Side-chain changes in a minibinder against a Streptomyces STAS domain-containing protein

The target is a STAS domain-containing protein from Streptomyces.

Target sequence: MPDDLSPARQHHGHHRLRGMGSRLLHPFRGRLFRVESTPDRVVVHLAGEMTTRNAVRTGKALEGLLRAGHVRLEIDLSEVTYLSSDGAAMFFMALRAAPRHGARVMATHAGPQARATLEVLGLLRVLEVYEGDGPSCSSCGNE

Starting binder sequence: MSEEELTERELEIIRRAARVARKPGPGRDFLRSPLIAFFGVDEDNPEKARPKRENYREGLVFLDYAAEFYERYYA

In silico complex, binder last:
């Protein structure tokens, strides 16, 4: 009787810490996030299902990015397949850190399921959430 | 798993989450589930908390950040 269902073994043997250079991981390896940085903003691309462990680890990374001085943090949900209530931990962590660093935090490409979760949790009162791209970067002179 | 004891600081995090969960609103509904799942308590009995999962420390991080959020924005 084969018992090779192992969600608890999903890709955790890899290093979750990629300190040097890019924080991007290959998309085929169960990667939780990719980071794109410019001087004015950082975009974190999430993928897959957000669980408590993954969300807390992602949240710690977000705090680090905010500490590094980026004034705008975008959390891109376009490849998130499911955002559970537990998965929202990253947003609580980012929202605690952002005022300390004078930074703006938003979620982008939030599908109906993710937005409904954020609404039920009461996060929409504080977190900017966009169905598509976020607003133009005013510090980039788009107006 | 259930052999570990919570420190006083960890219990303070759980007590704070319980206080938030006693108030009506999104914090109540949201914080009850992890209190039960990670610590075997609800908002009425936080002193009885015991770790119920191997990853209970991540549950503590979750409770700490969430409780602060609800205290700040839904007080």
């Amino acid at each position: 009787m084969p018992d090779d269902l192992s969600p608890a073994r999903q890709h955790h043997g890899h290093h979750r810490l990629r300190g040097m250079g890019s924080r991007l991981l290959h998309p085929f390896r169960g990667r939780l996030f990719r980071v794109e940085s410019t001087p004015d903003r950082v975009v974190v691309h999430l993928a897959g299902e957000m669980t408590t462990r993954n969300a807390v680890r992602t949240g710690k990374a977000l705090e680090g990015l905010l500490r590094a001085g980026h004034v705008r943090l975008e959390i891109d949900l376009s490849e998130v397949t499911y955002l559970s209530s537990d998965g929202a931990a990253m947003f609580f962590m980012a929202l605690r850190a952002a005022p300390r660093h004078g930074a703006r935090v938003m979620a982008t490409h939030a599908g109906p399921q993710a937005r409904a979760t954020l609404e039920v949790l009461g996060l929409l009162r504080v977190l900017e959430v966009y169905e598509g791209d976020g607003p133009s970067c005013s510090s980039c002179g788009n107006e | 798993m259930s052999e570990e004891e919570l420190t006083e600081r960890e219990l303070e995090i759980i007590r704070r989450a319980a206080r938030v969960a006693r108030k009506p609103g999104p914090g109540r509904d949201f914080l009850r589930s992890p209190l039960i799942a990670f610590f075997g308590v609800d908002e009425d009995n936080p002193e009885k908390a015991r770790p119920k999962r191997e990853n209970y420390r991540e549950g503590l991080v979750f409770l700490d950040y969430a409780a602060e959020f609800y205290e700040r924005y839904y007080a």

All structures and effects described here come from computation, and none has been measured by experiment.

1. According to the structural model, changing binder Val61 to Tyr and Tyr73 to Lys greatly decreases binding. In the starting design, both lie in helix 3: Val61 rests against target Val56, while Tyr73 meets target Val126 and makes a backbone hydrogen bond to Arg125. The variant cannot be placed reliably on the target, so its contacts offer no explanation. The starting sequence remains the working design.

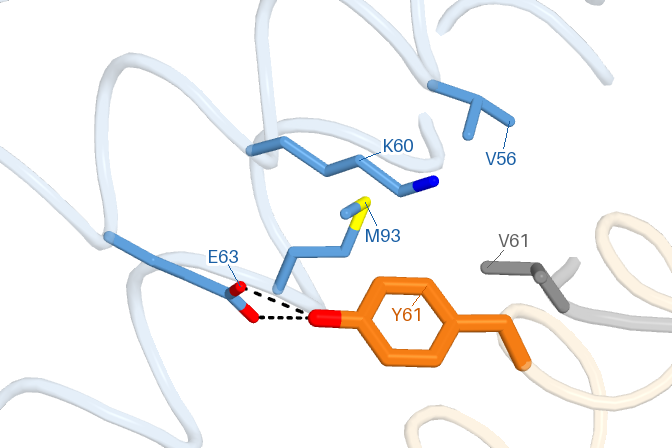
Binder Val61 to Tyr, with the old side chain in gray, the new one in orange, and target Val56, Lys60, Glu63 and Met93 in blue. Dashes in these pictures mark polar contacts in a single prediction; the text follows the consensus of the predictions, so the two can differ.

2. Changing Pro34 to Phe and Phe38 to Tyr in binder helix 2 is predicted to enhance affinity. Neither original residue makes a lasting contact. The added hydroxyl lets Tyr38 hydrogen-bond to target Thr52, while Phe34 only grazes target Thr52 and Asp86. The new bond may help, as may removing a proline from a helix, although binder Pro26 and Phe30 lose some packing. Both changes enter the working design.

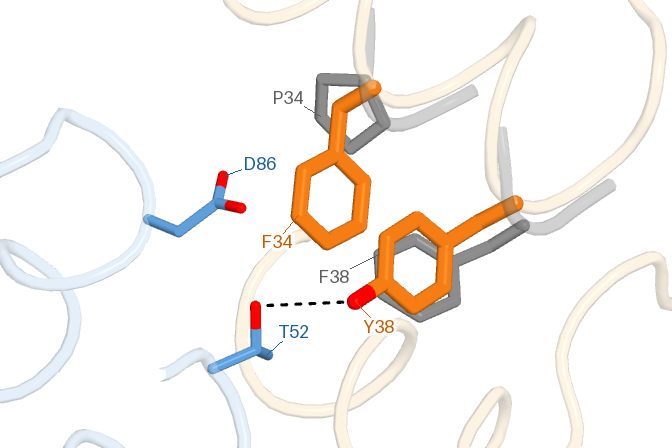
Binder Phe38 to Tyr and Pro34 to Phe, with target Thr52 and Asp86.

3. With binder Phe34 changed to Asn and Ala66 to Ile, predicted binding is diminished. Position 34 stays at the fringe of the interface, and Ile66 in helix 3 touches target Phe92 as alanine does. However, binder Phe62 shifts from target Phe92 toward Thr52 and Val56, and binder Tyr38 loses its hydrogen bond. The branched isoleucine may be displacing its neighbors. Neither change is kept.

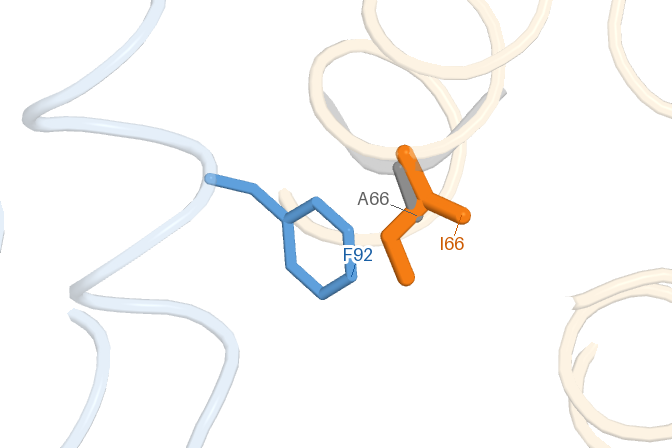
Binder Ala66 to Ile, with target Phe92.

4. In the model, changing Ala66 to Lys and Tyr70 to Trp in binder helix 3 sharply decreases binding. Both original residues lie against target Phe92, and Tyr70 also contacts target Leu121 and hydrogen-bonds to its backbone. No dependable bound structure emerges for the variant. A long charged chain and a larger ring plausibly fit this nonpolar patch poorly, and the working design stands.

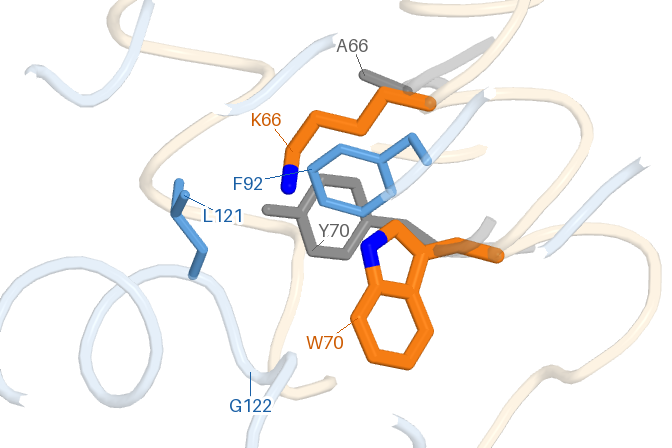
Binder Tyr70 to Trp and Ala66 to Lys, with target Phe92, Leu121 and Gly122.

5. Changing binder Phe62 to Tyr and Phe69 to Trp is predicted to reduce affinity severely. In helix 3 of the working design, Phe62 covers target Asp86, Ala89 and Phe92, and Phe69 nestles among target Phe92, Leu95, Gly122, Leu123 and Val126. The variant's position on the target is uncertain. Tryptophan may be too large for such a closely surrounded site, but this trial cannot separate the changes. Both are dropped.

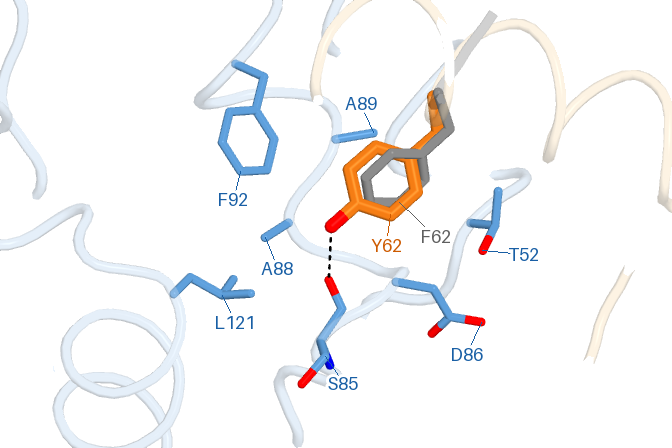
Binder Phe62 to Tyr, with target residues including Ser85, Asp86, Ala89 and Phe92.

6. With Phe30 changed to Leu and Ala37 to Arg in binder helix 2, computed binding is enhanced. Leu30 keeps the contact with target Leu121 and trades polar Ser85 for Phe92, a more natural partner for a hydrocarbon side chain. Arg37 forms a salt bridge with target Asp86, where alanine has no persistent contact. Either interaction could account for the gain, and both changes join the working design.

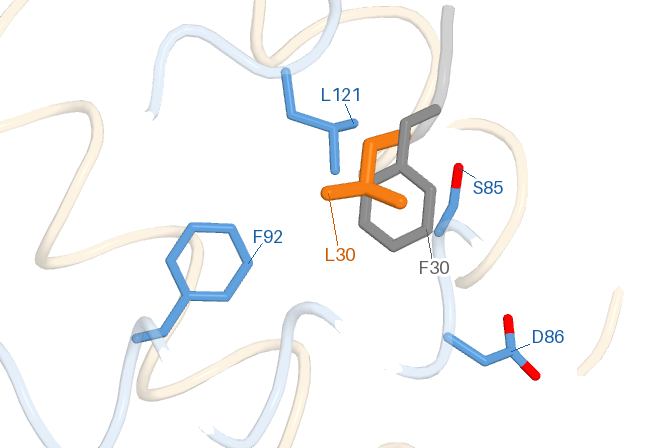
Binder Phe30 to Leu, with target Ser85, Asp86, Phe92 and Leu121.

7. According to the model, changing Tyr65 to Phe and Phe69 to Leu in binder helix 3 greatly decreases binding. Without its hydroxyl, residue 65 loses hydrogen bonds to target Glu63 and Arg96, and it no longer meets Met93. Leu69 retains target Phe92 and Val126 but falls short of Leu95, Gly122 and Leu123. Lost polar bonds and thinner packing may both contribute. The working design is unchanged.

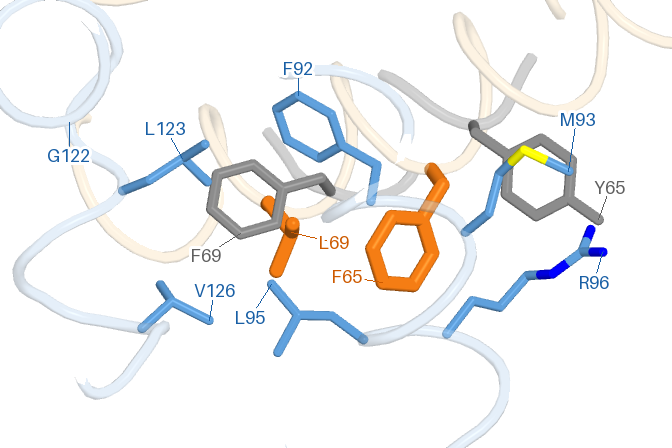
Binder Tyr65 to Phe and Phe69 to Leu, with target residues including Phe92, Leu95, Arg96 and Val126.

8. Returning binder Leu30 to Phe while changing Asp64 to Glu is predicted to reduce affinity. Phe30 leaves target Phe92 for the polar Ser85 and Asp86, though it still meets Leu121. In helix 3, Glu64 fails to keep the salt bridge that aspartate makes with target Arg96, suggesting that this pairing depends on length as well as charge. Neither change is carried forward.

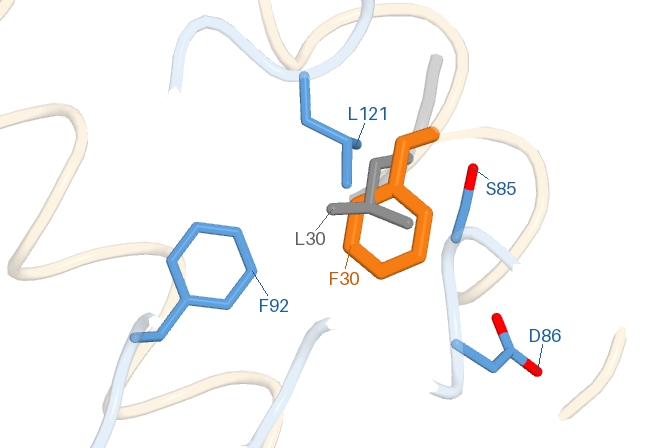
Binder Leu30 to Phe, with target Ser85, Asp86, Phe92 and Leu121.

9. With binder Glu58 changed to Asp and Tyr74 to Ser, modelled binding is diminished. Asp58 in helix 3 stays against target Arg53 and gains a salt bridge to it. In the loop beyond that helix, Ser74 gives up the tyrosine's packing against target Gly122 and Arg125 and its hydrogen bond to the Gly122 backbone. Binder Tyr73 also loses its bond to target Arg125. These losses appear to outweigh the new bridge, and the variant is set aside.

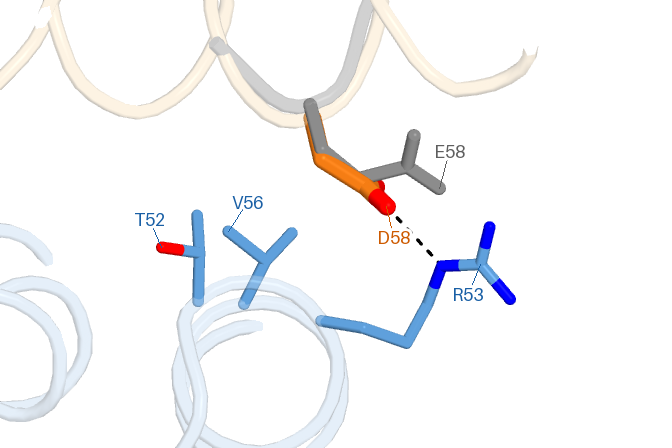
Binder Glu58 to Asp, with target Thr52, Arg53 and Val56.

10. In the model, changing Phe62 to Ile and Glu68 to Asp in binder helix 3 leaves binding essentially unaffected. Ile62 keeps target Ala89 and exchanges Asp86 and Phe92 for Thr52 and Val56. The shorter Asp68 touches target Arg96 but loses the salt bridge. Position 62 seems to allow alternative packing, and the bridge may contribute little. With no clear gain, the working design stays as it is.

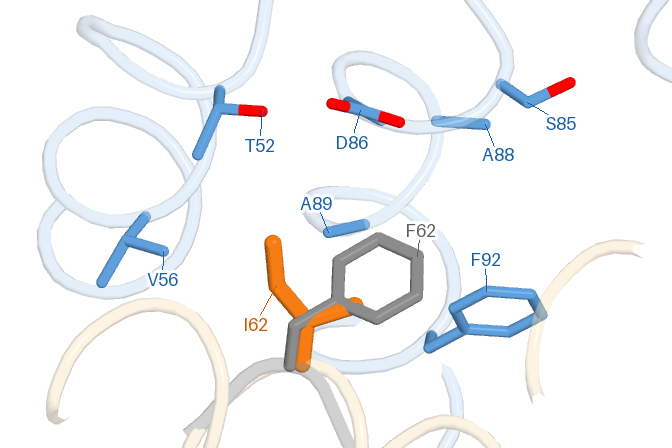
Binder Phe62 to Ile, with target residues including Thr52, Val56, Ala89 and Phe92.

11. Changing binder Ala66 to Met and Tyr74 to Phe is expected to reduce affinity. Phe74 preserves the ring contacts with target Gly122 and Arg125 but has no hydroxyl to bond to the backbone. Met66 still meets target Phe92, while binder Leu30 and Phe62 both lose that contact. Crowding around this ring, as suggested in trial 3, or the missing bond could explain the decline. Both changes are discarded.

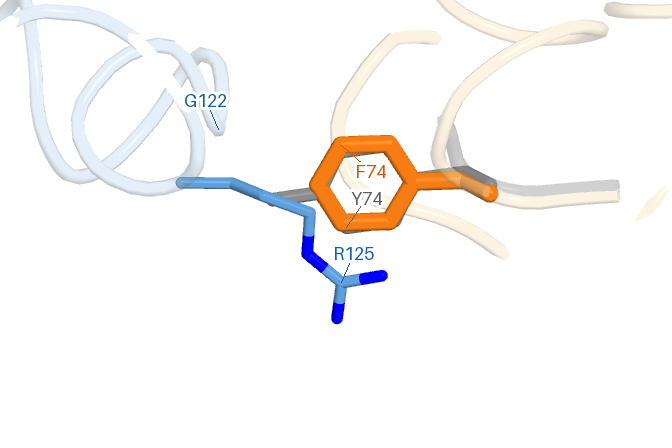
Binder Tyr74 to Phe, with target Gly122 and Arg125.

12. With binder Ala66 changed to Met and Phe69 to Trp, predicted binding is greatly diminished. The original residues sit about one helical turn apart and share target Phe92. The model finds no reliable arrangement for the variant, as in trial 5, which also contains Trp69. Excess bulk is a reasonable inference, although neither change is tested alone. The working design is retained.

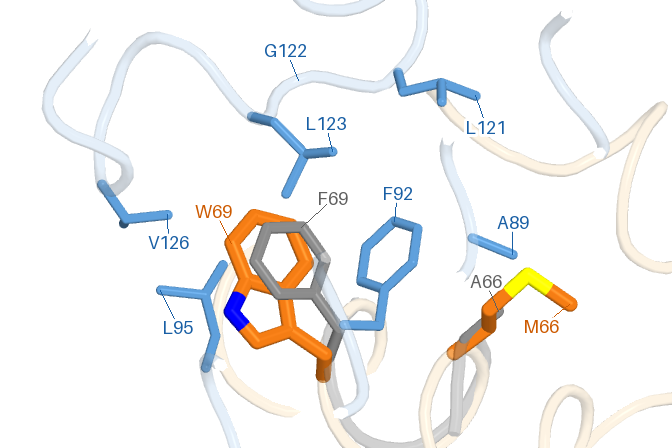
Binder Phe69 to Trp and Ala66 to Met, with target residues including Phe92, Leu95, Leu123 and Val126.

13. According to the structural model, changing binder Glu58 to Gly and Tyr70 to Phe strongly decreases binding. Gly58 loses target Arg53 and only brushes Thr52. Phe70 still lies against target Phe92 and Leu121 but cannot hydrogen-bond to the Leu121 backbone, and binder Tyr73 loses its bond to target Arg125. The hydroxyl may secure this end of helix 3, and glycine may also loosen the helix. Neither change is kept.

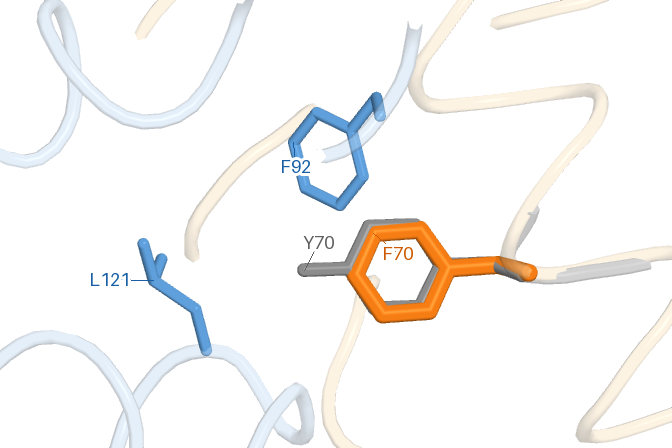
Binder Tyr70 to Phe, with target Phe92 and Leu121.

14. Changing binder Glu68 to Lys and Tyr70 to Gln is predicted to reduce affinity greatly. Lys68 puts a positive charge beside target Arg96, replacing a salt bridge with likely repulsion. Gln70 loses the packing against target Phe92 and the backbone bond to Leu121, which it now scarcely reaches. A flexible amide appears to be a poor substitute for the ring, though the charge reversal may share responsibility. The working design stands.

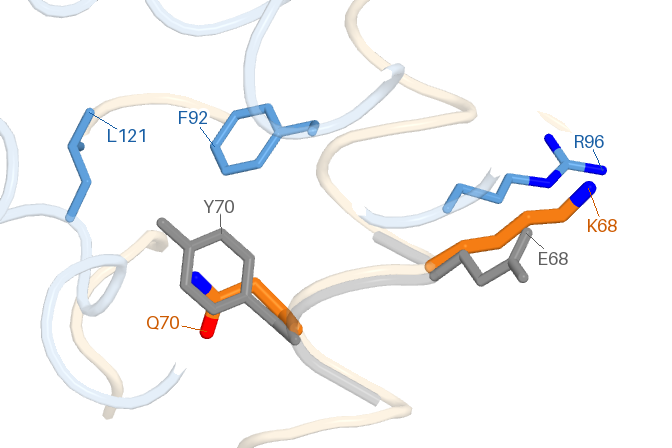
Binder Tyr70 to Gln and Glu68 to Lys, with target Phe92, Arg96 and Leu121.

15. With binder Phe34 changed to Ile and Phe62 to Tyr, computed binding is enhanced. Ile34 gives up contact with target Thr52 and Asp86. Tyr62 keeps the ring packing against target Asp86, Ala89 and Phe92 and adds a hydrogen bond to the Ser85 backbone. This bond plausibly helps, even though binder Tyr65 loses its bond to target Arg96. The result also points to Trp69 as the likelier difficulty in trial 5. Both changes enter the working design.

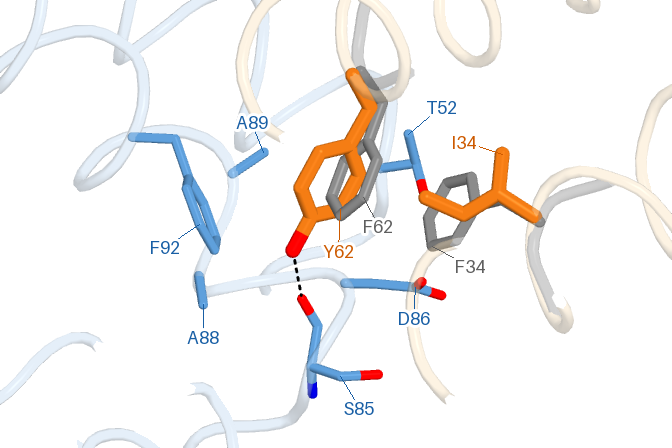
Binder Phe62 to Tyr and Phe34 to Ile, with target residues including Thr52, Ser85, Asp86 and Phe92.

16. In the model, changing binder Tyr38 to Gln and Glu68 to Ala leaves binding about the same. Gln38 loses both the hydrogen bond and the packing with target Thr52, and Ala68 keeps only a glancing contact with target Arg96, without a salt bridge. Binder Tyr62 gains some packing against target Ser85, but the contacts do not readily explain why the losses cost so little. The changes are not adopted.

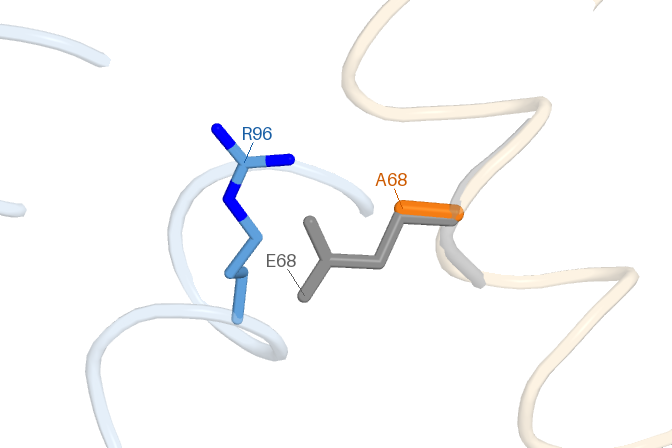
Binder Glu68 to Ala, with target Arg96.

17. Changing binder Ile34 to Val and Tyr62 to Ile is predicted to be roughly neutral for affinity. Val34 just reaches target Asp86. Ile62 keeps only target Asp86, losing Ala89, Phe92 and the backbone bond to Ser85. These sparser contacts do not account for the outcome, which cautions against crediting that bond alone for the gain in trial 15. The working design is unchanged.

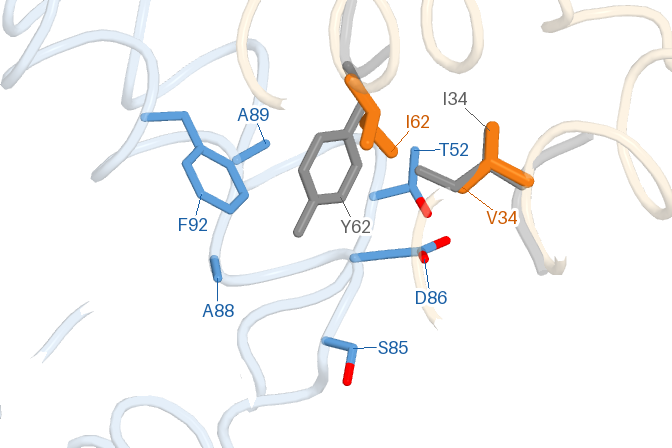
Binder Tyr62 to Ile and Ile34 to Val, with target residues including Ser85, Asp86, Ala89 and Phe92.

The best design overall is that of trial 15, which is predicted to bind far better than the start. It carries Phe30 to Leu, Pro34 to Ile, Ala37 to Arg, Phe38 to Tyr and Phe62 to Tyr.

Final binder sequence: MSEEELTERELEIIRRAARVARKPGPGRDLLRSILIRYFGVDEDNPEKARPKRENYREGLVYLDYAAEFYERYYA

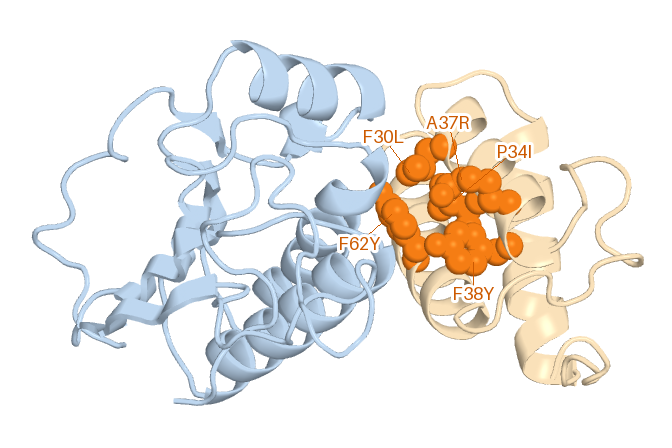
The final complex, with the target in pale blue, the binder in pale orange, and side chains that differ from the start as orange spheres.

The predictions favor a binder whose helix 3 fits closely around target Phe92 and the stretch from Leu121 to Val126, although the paired changes make each single preference an inference. The core of this fit is a small Ala66 and an aromatic Phe69 on the binder. Around them, binder tyrosines 65, 70 and 74 combine ring packing with hydrogen bonds to target Glu63 and the backbones of Leu121 and Gly122, respectively.

The favored supporting residues on the binder are Leu30 against target Phe92 and Leu121, Arg37 opposite target Asp86, and Asp64 opposite target Arg96. Binder position 62 accepts tyrosine, phenylalanine or isoleucine, and positions 34, 38 and 68 also show some latitude. The predictions disfavor variants that enlarge binder residue 66, resize residue 69, remove the hydroxyls at 65, 70 or 74, or place a positive charge at 68 beside target Arg96.